Shaping a minibinder against a Fur family transcriptional regulator

The site on this Fur family transcriptional regulator from Bacillaceae posed a mixed chemical problem. Its helices displayed aromatic rings among charged and polar side chains, with strands and loops alongside, so a binder had to cover greasy surface while accommodating groups that normally face water.

The target sequence was: MNRKKALEILKKNGYRQTVQRDKLLQIFERNSDYTAAIVVWKEFNLKFAGASYNTLYRNLYTMVEIGILEMTTIDGLKHFRFLCNVEGYDHHFICKKCGLTKAIEVCLLENIRSVLPKDYTIDNHRFEVYGMCPTCK

The starting binder, 63 residues long, met it with two helices: NEIIRRLEKIHNSILSALFQILIIQEKNGVSDEELKELEEMKDELDALLRRVYRLIQEEEAKQ

This is the structural model for those sequences.
């Protein structure tokens, strides 16, 4: 996911390009690792003093719902990043201290198919491993 | 700082409540009266988030 693709997804889903939405995309474009919601708020509030949490949170929720962002919980705190779209499958290691995200190159579909009834279809899956990166260890 | 950490968890819990309200408002079968009440709840939670954020900023300024 990048800023240009994110703008296309917003437009396709009937959302206008705004200065505030553009700022949110810039925040996530700079860092592919998960960013804590309060860090997103701090950066957003520096640019748009007086913006409401409702405005920010509605945009974050919308962007998750339409496939621009993904959300997880790290150390009890909500974090966001650009949706990592490798053919609809997400396999990641996530550092629970700093949010560093590293792709895991593994094929799980054959194992999953072996335990599902054959008349079931698989559209996608998500596999996340949480731990400590060498810097945070 | 333990105080800052606890305030951040409070902030996150309030954000989680706002997510649940947004999900409910998108569901079919929610009455106009329920939507109005949920909107009022969002306004109250926004005010709490602002208060918690101010407390975090004040604690950070002590460092």
């Amino acid at each position: 996911m990048n800023r240009k693709k994110a703008l296309e997804i917003l437009k396709k889903n009937g959302y206008r390009q705004t200065v505030q939405r553009d700022k949110l995309l810039q925040i996530f474009e700079r860092n592919s690792d998960y960013t804590a919601a309060i860090v997103v708020w701090k950066e957003f509030n520096l640019k748009f003093a007086g913006a409401s949490y409702n405005t920010l949170y509605r945009n974050l929720y919308t962007m998750v719902e339409i496939g621009i962002l993904e959300m997880t919980t790290i150390d009890g705190l909500k974090h966001f990043r650009f949706l990592c779209n490798v053919e609809g499958y997400d396999h990641h290691f996530i550092c629970k201290k700093c949010g560093l995200t590293k792709a895991i190159e593994v094929c799980l579909l054959e194992n999953i198919r072996s335990v599902l009834p054959k008349d079931y279809t698989i559209d996608n899956h998500r596999f996340e491993v949480y731990g400590m990166c060498p810097t945070c260890k | 700082n333990e105080i800052i950490r606890r305030l951040e968890k409070i902030h996150n819990s309030i954000l989680s409540a706002l997510f649940q309200i947004l999900i409910i408002q998108e569901k079919n079968g929610v009455s106009d009266e329920e939507l109005k009440e949920l909107e009022e709840m969002k306004d109250e939670l926004d005010a709490l988030l602002r208060r918690v954020y101010r407390l975090i900023q004040e604690e950070e300024a002590k460092q």

All structures and effects described here were computed, and none was confirmed by experiment. Each mutant was made from the reference, meaning the best design up to that point, and compared with it. Substitutions always refer to the binder.

The binder carrying L15M was predicted to match the reference in binding the target. On the first helix, leucine had rested against target Y57. Methionine kept that contact and reached target A37, but binder F19 lost its packing on target M71, K78 and F80. The gains and losses may have cancelled, and leucine stayed.

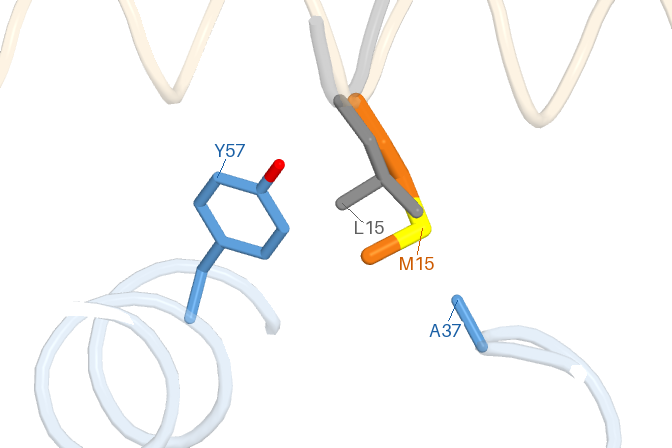
L15M beside target A37 and Y57, with the old side chain in gray, the new one in orange and target residues in blue. Throughout, dashed lines are the polar contacts of just the one model drawn; the text counts only contacts that most of the models share.

S16L+D46Q was, by prediction, probably a worse binder. Binder S16 had only grazed target K78, whereas D46, on the second helix, had hydrogen bonded to the backbone of target Y53 and N54. The mutant could not be placed reliably and was dropped. A short carboxylate suits backbone amides near the start of a helix, which may explain the loss, although neither substitution was tested alone.

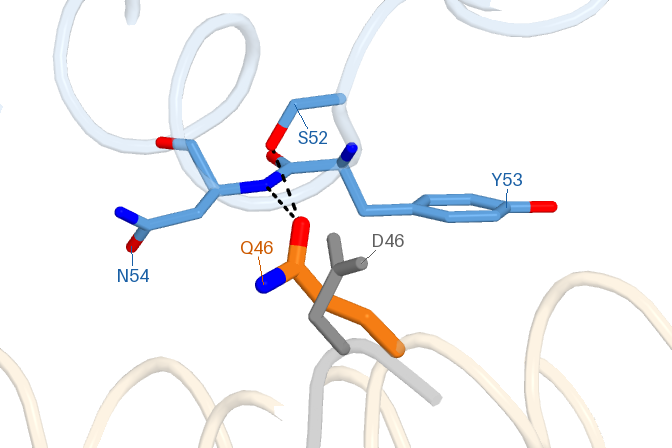
D46Q with target S52, Y53 and N54.

Introducing L22Y raised the predicted affinity greatly. Leucine, on the first helix, had touched only target Y61. Tyrosine packed against target Y57, R58 and Y61, and hydrogen bonded to the side chain of N54 and the backbone of N54 and R58. Nearby, binder H11 switched its hydrogen bond from target Y53 to Y57. The broad ring probably filled space along the target helix that leucine had left open. This mutant became the reference.

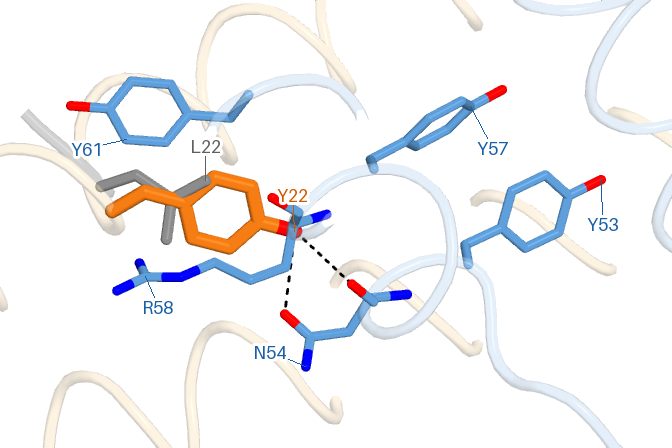
L22Y among target Y53, N54, Y57, R58 and Y61.

With H11M, modelled affinity was sharply diminished. The first-helix histidine had lain against target I38 and Y53 while hydrogen bonding to Y57, and with methionine no dependable binding arrangement emerged. A long, flexible, nonpolar side chain may have been a poor match for this spot beside the target's tyrosine hydroxyls. Histidine was kept.

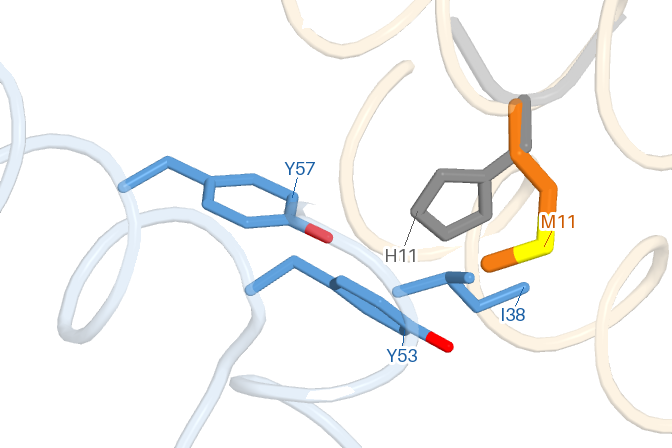
H11M laid onto the reference pose, with target I38, Y53 and Y57.

The E8D+Y53M mutant lost much of its predicted affinity. Binder E8, on the first helix, had leaned on target L77, and binder Y53, on the second, had covered target I38 and W41. Shortening one side chain and removing the ring of the other could have weakened both patches, but the mutant's position was too uncertain to tell. Neither substitution was retained.

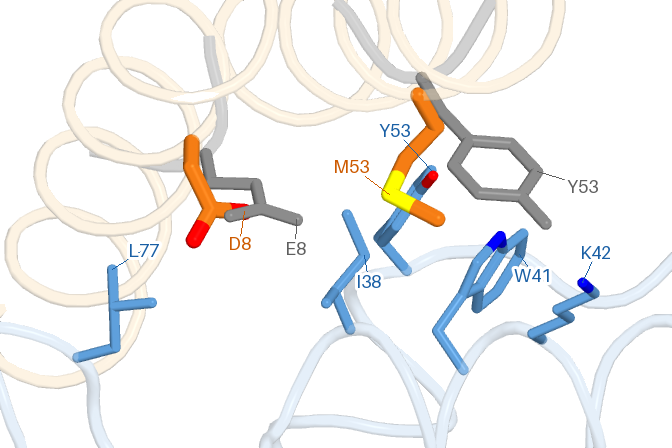
E8D+Y53M laid onto the reference pose, with target I38, W41, K42, Y53 and L77.

The binder carrying E8D alone fell far short of the reference in computed binding, again without a settled position on the target. This substitution was therefore damaging in itself, which left the effect of Y53M unknown. Aspartate keeps the charge of glutamate but is one methylene shorter, so reach toward target L77 plausibly mattered. Glutamate stayed.

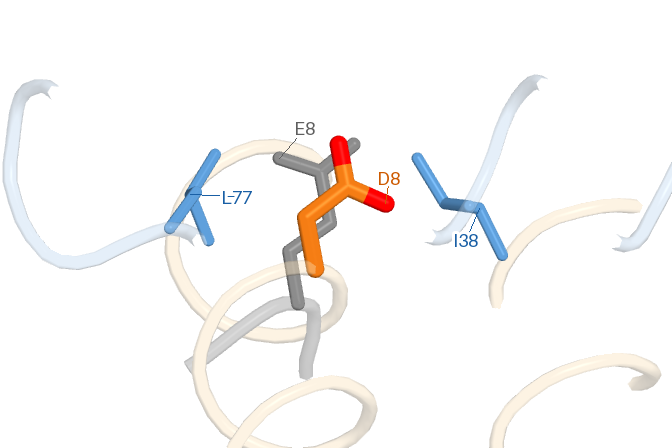
E8D near target I38 and L77.

H11F+F19E was predicted to be a much worse binder. At position 11, phenylalanine touched target I38 and W41 but offered no hydrogen bond. Binder F19, in the middle of the first helix, had nestled among target Y57, Y61, M71, K78 and F80, whereas glutamate packed only on Y61 and formed a salt bridge with K78. That ion pair probably could not repay the lost nonpolar packing, though H11F may have shared the blame. Both were discarded.

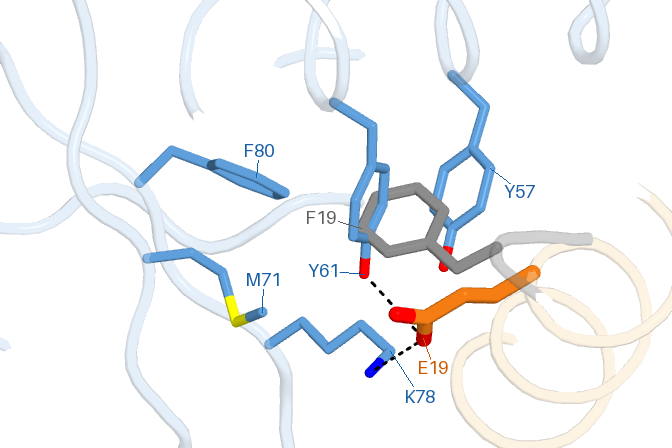
F19E among target Y57, Y61, M71, K78 and F80.

Introducing Y22D lowered the expected affinity steeply, and no convincing complex was obtained. Aspartate is too short to span target Y57, R58 and Y61 as the tyrosine had, and its charge is costly to bury. Any attraction to target R58 apparently did not compensate, so tyrosine remained.

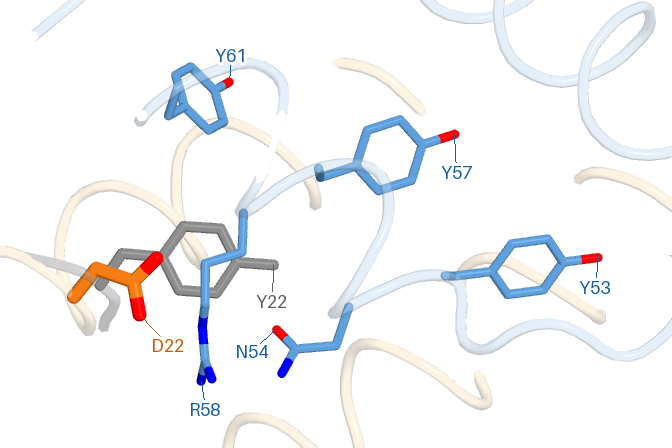
Y22D with target Y53, N54, Y57, R58 and Y61.

For E26K+Y53G, predicted affinity was far below that of the reference, and the binding geometry was unresolved. Binder E26, late in the first helix, had formed a salt bridge with target R58 and a hydrogen bond with Y61, while lying near the like-charged E65. Lysine would have faced R58 with a positive charge. Glycine at binder position 53 removed the ring that covered target I38 and W41, and may also have loosened the helix. Either could have caused the loss, and neither was kept.

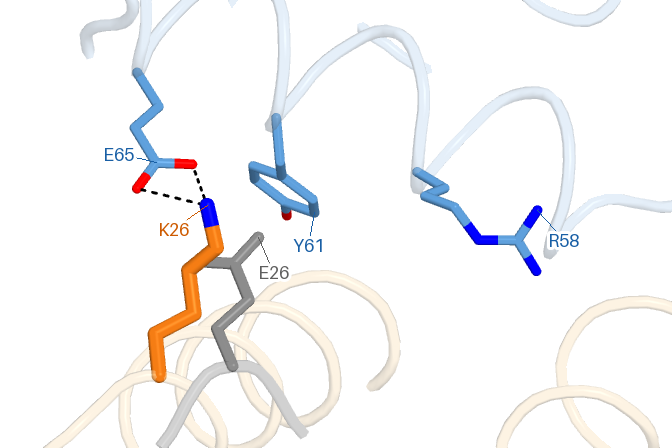
E26K near target R58, Y61 and E65.

The Y22Q+D46N mutant suffered a large loss of computed affinity and could not be docked with confidence. Glutamine could offer hydrogen bonds but no ring to set against target Y57, R58 and Y61. Asparagine preserved the shape of binder D46 but removed the charge next to the backbone of target Y53. Their separate costs were unknown, and the reference stood.

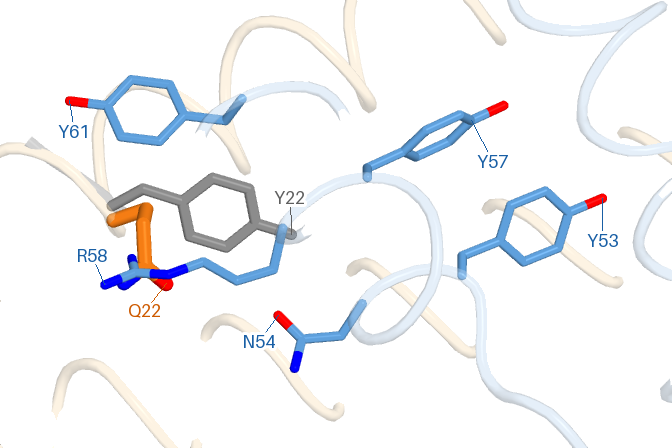
Y22Q laid onto the reference pose, with target Y53, N54, Y57, R58 and Y61.

The binder carrying R50L was predicted to underperform the reference by a wide margin. From the second helix, arginine had hydrogen bonded to the backbone of target A51, in a loop, and lain against target Y53. Leucine has neither that reach nor a side-chain donor, which may be why no trustworthy placement was found. Arginine was retained.

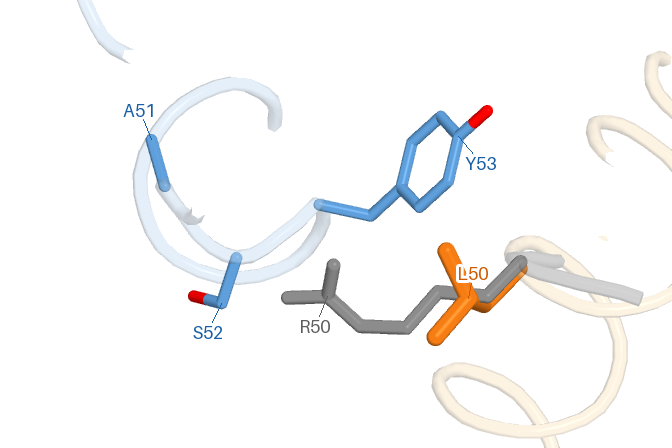
R50L beside target A51, S52 and Y53.

L18F+E26D was, by prediction, probably a better binder. On the first helix, L18 had scarcely reached target Y57, but phenylalanine packed against target Y53, N54 and Y57. Aspartate at position 26 kept the salt bridge with target R58, gave up the contacts with Y61 and no longer sat close to E65. The hydrogen bond from binder H11 also returned to target Y53. Fuller packing, reduced repulsion or both could have helped, and the two substitutions entered the reference together.

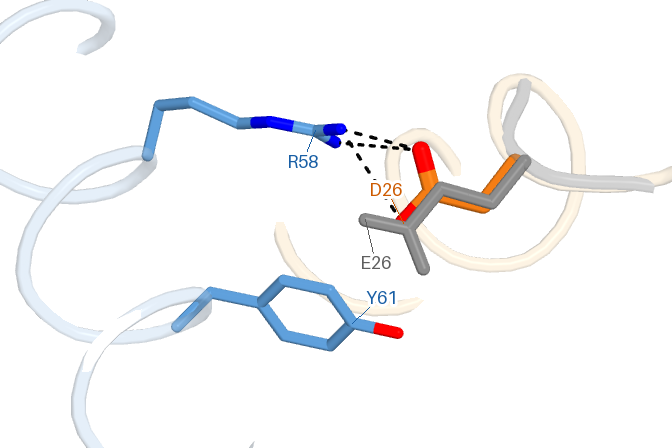
E26D with target R58 and Y61.

Introducing L49A raised the modelled affinity substantially. Leucine, on the second helix, had contacted target Y53 and Y57, while alanine touched only the former. Elsewhere, binder F19 gained contact with target L60, and binder D46 regained contact with target S52. The smaller side chain may have relieved crowding beside the target tyrosines and let the helices settle, although the contacts alone did not explain so large a gain. This mutant became the reference.

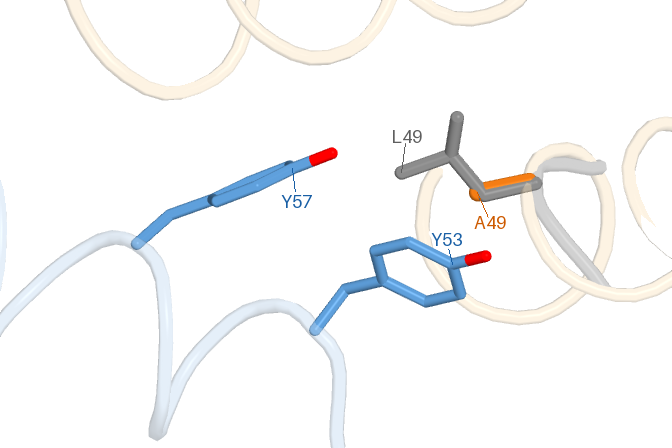
L49A beside target Y53 and Y57.

With R5K, predicted affinity was essentially retained. Arginine, near the start of the first helix, had formed a salt bridge with target D75. Lysine made no lasting contact, while binder S16 picked up a hydrogen bond to target K78. The peripheral salt bridge seemed dispensable, but with no advantage to the change, arginine stayed.

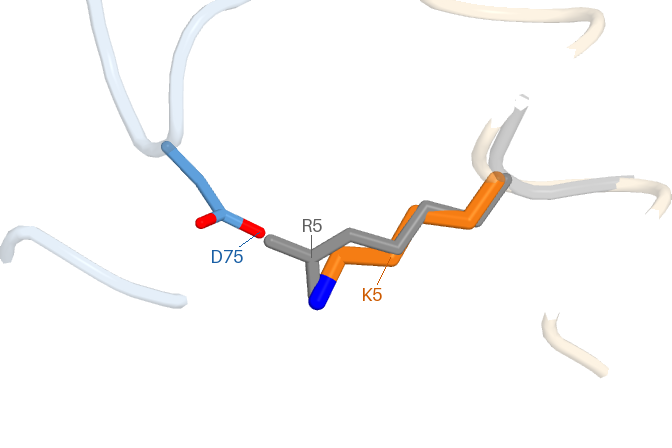
R5K near target D75.

The H11V+D26Y mutant lost a great deal of predicted affinity and had no well-defined bound position. Valine, which is nonpolar and unfavorable in helices, could not replace the histidine's hydrogen bond to target Y53. Tyrosine at position 26 added bulk and removed the charge that had paired with target R58. The effects could not be separated, and both substitutions were set aside.

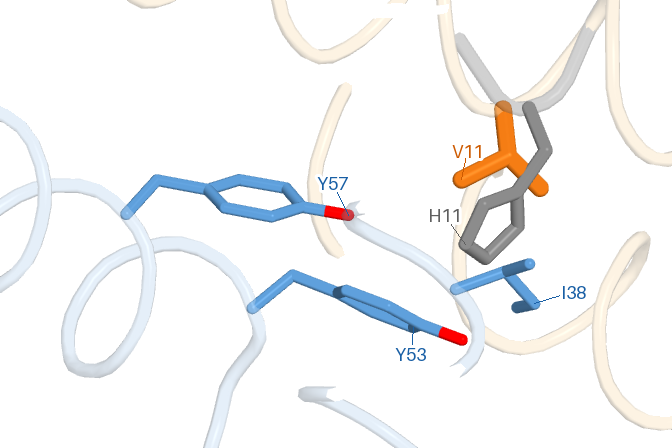
H11V with target I38, Y53 and Y57.

The binder carrying H11S+Y22F was expected to bind about as well as the reference. Serine merely brushed target Y57. Phenylalanine lost the tyrosine's hydrogen bonds but still packed against target Y57, R58 and Y61. This suggested that the ring mattered more than the hydroxyl at position 22, and that position 11 could accept a small polar residue. New hydrogen bonds from binder S16 to target K78 and from binder K42 to target N54 may also have compensated. The reference was unchanged.

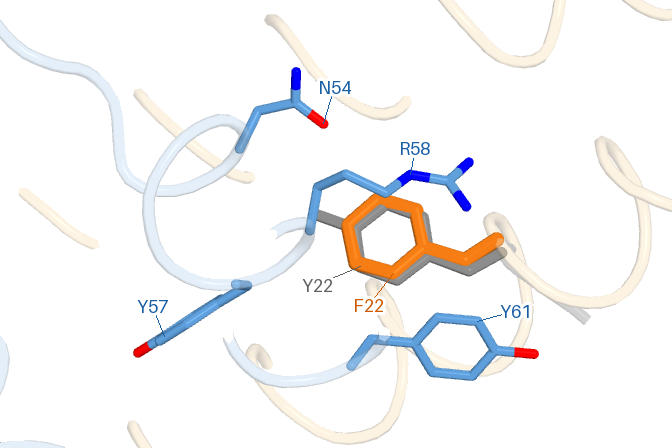
Y22F among target N54, Y57, R58 and Y61.

The best design overall carried L18F+L22Y+E26D+L49A and was predicted to bind far better than the start, with a confidently modelled interface. Its sequence was: NEIIRRLEKIHNSILSAFFQIYIIQDKNGVSDEELKELEEMKDELDALARRVYRLIQEEEAKQ

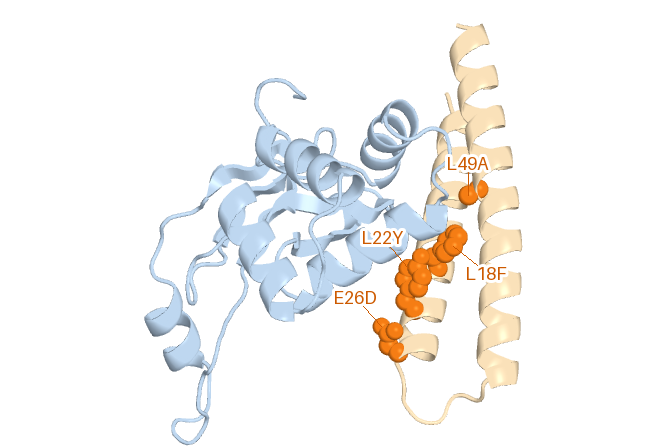
The whole final complex, with the target in pale blue, the binder in pale orange and the side chains that differ from the start as orange spheres.

The predictions favored an aromatic core on the binder's first helix. F18 lay against target Y53 and Y57, F19 reached the nonpolar patch around target L60, M71 and F80, and a ring at position 22, tyrosine or apparently phenylalanine, spanned target Y57, R58 and Y61. Around this core, the preferred binders had a glutamate at position 8 long enough to meet target L77, histidine or possibly serine at 11, and an acid at 26 facing target R58. Binder N12, never varied, hydrogen bonded to the backbone of target G76 and K78.

On the second helix, the predictions favored D46 and R50 to engage the target backbone at Y53 and A51, and a small alanine at position 49. The best designs also kept binder Y53 over target I38 and W41, though its contribution was never isolated. The clearest things to avoid were a shortened acid at 8, methionine at 11, aspartate at 22 and leucine at 49 or 50. On the weaker evidence of paired substitutions, the predictions also disfavored other nonpolar residues at 11, an acid at 19, and loss of the negative charge at 26 or 46.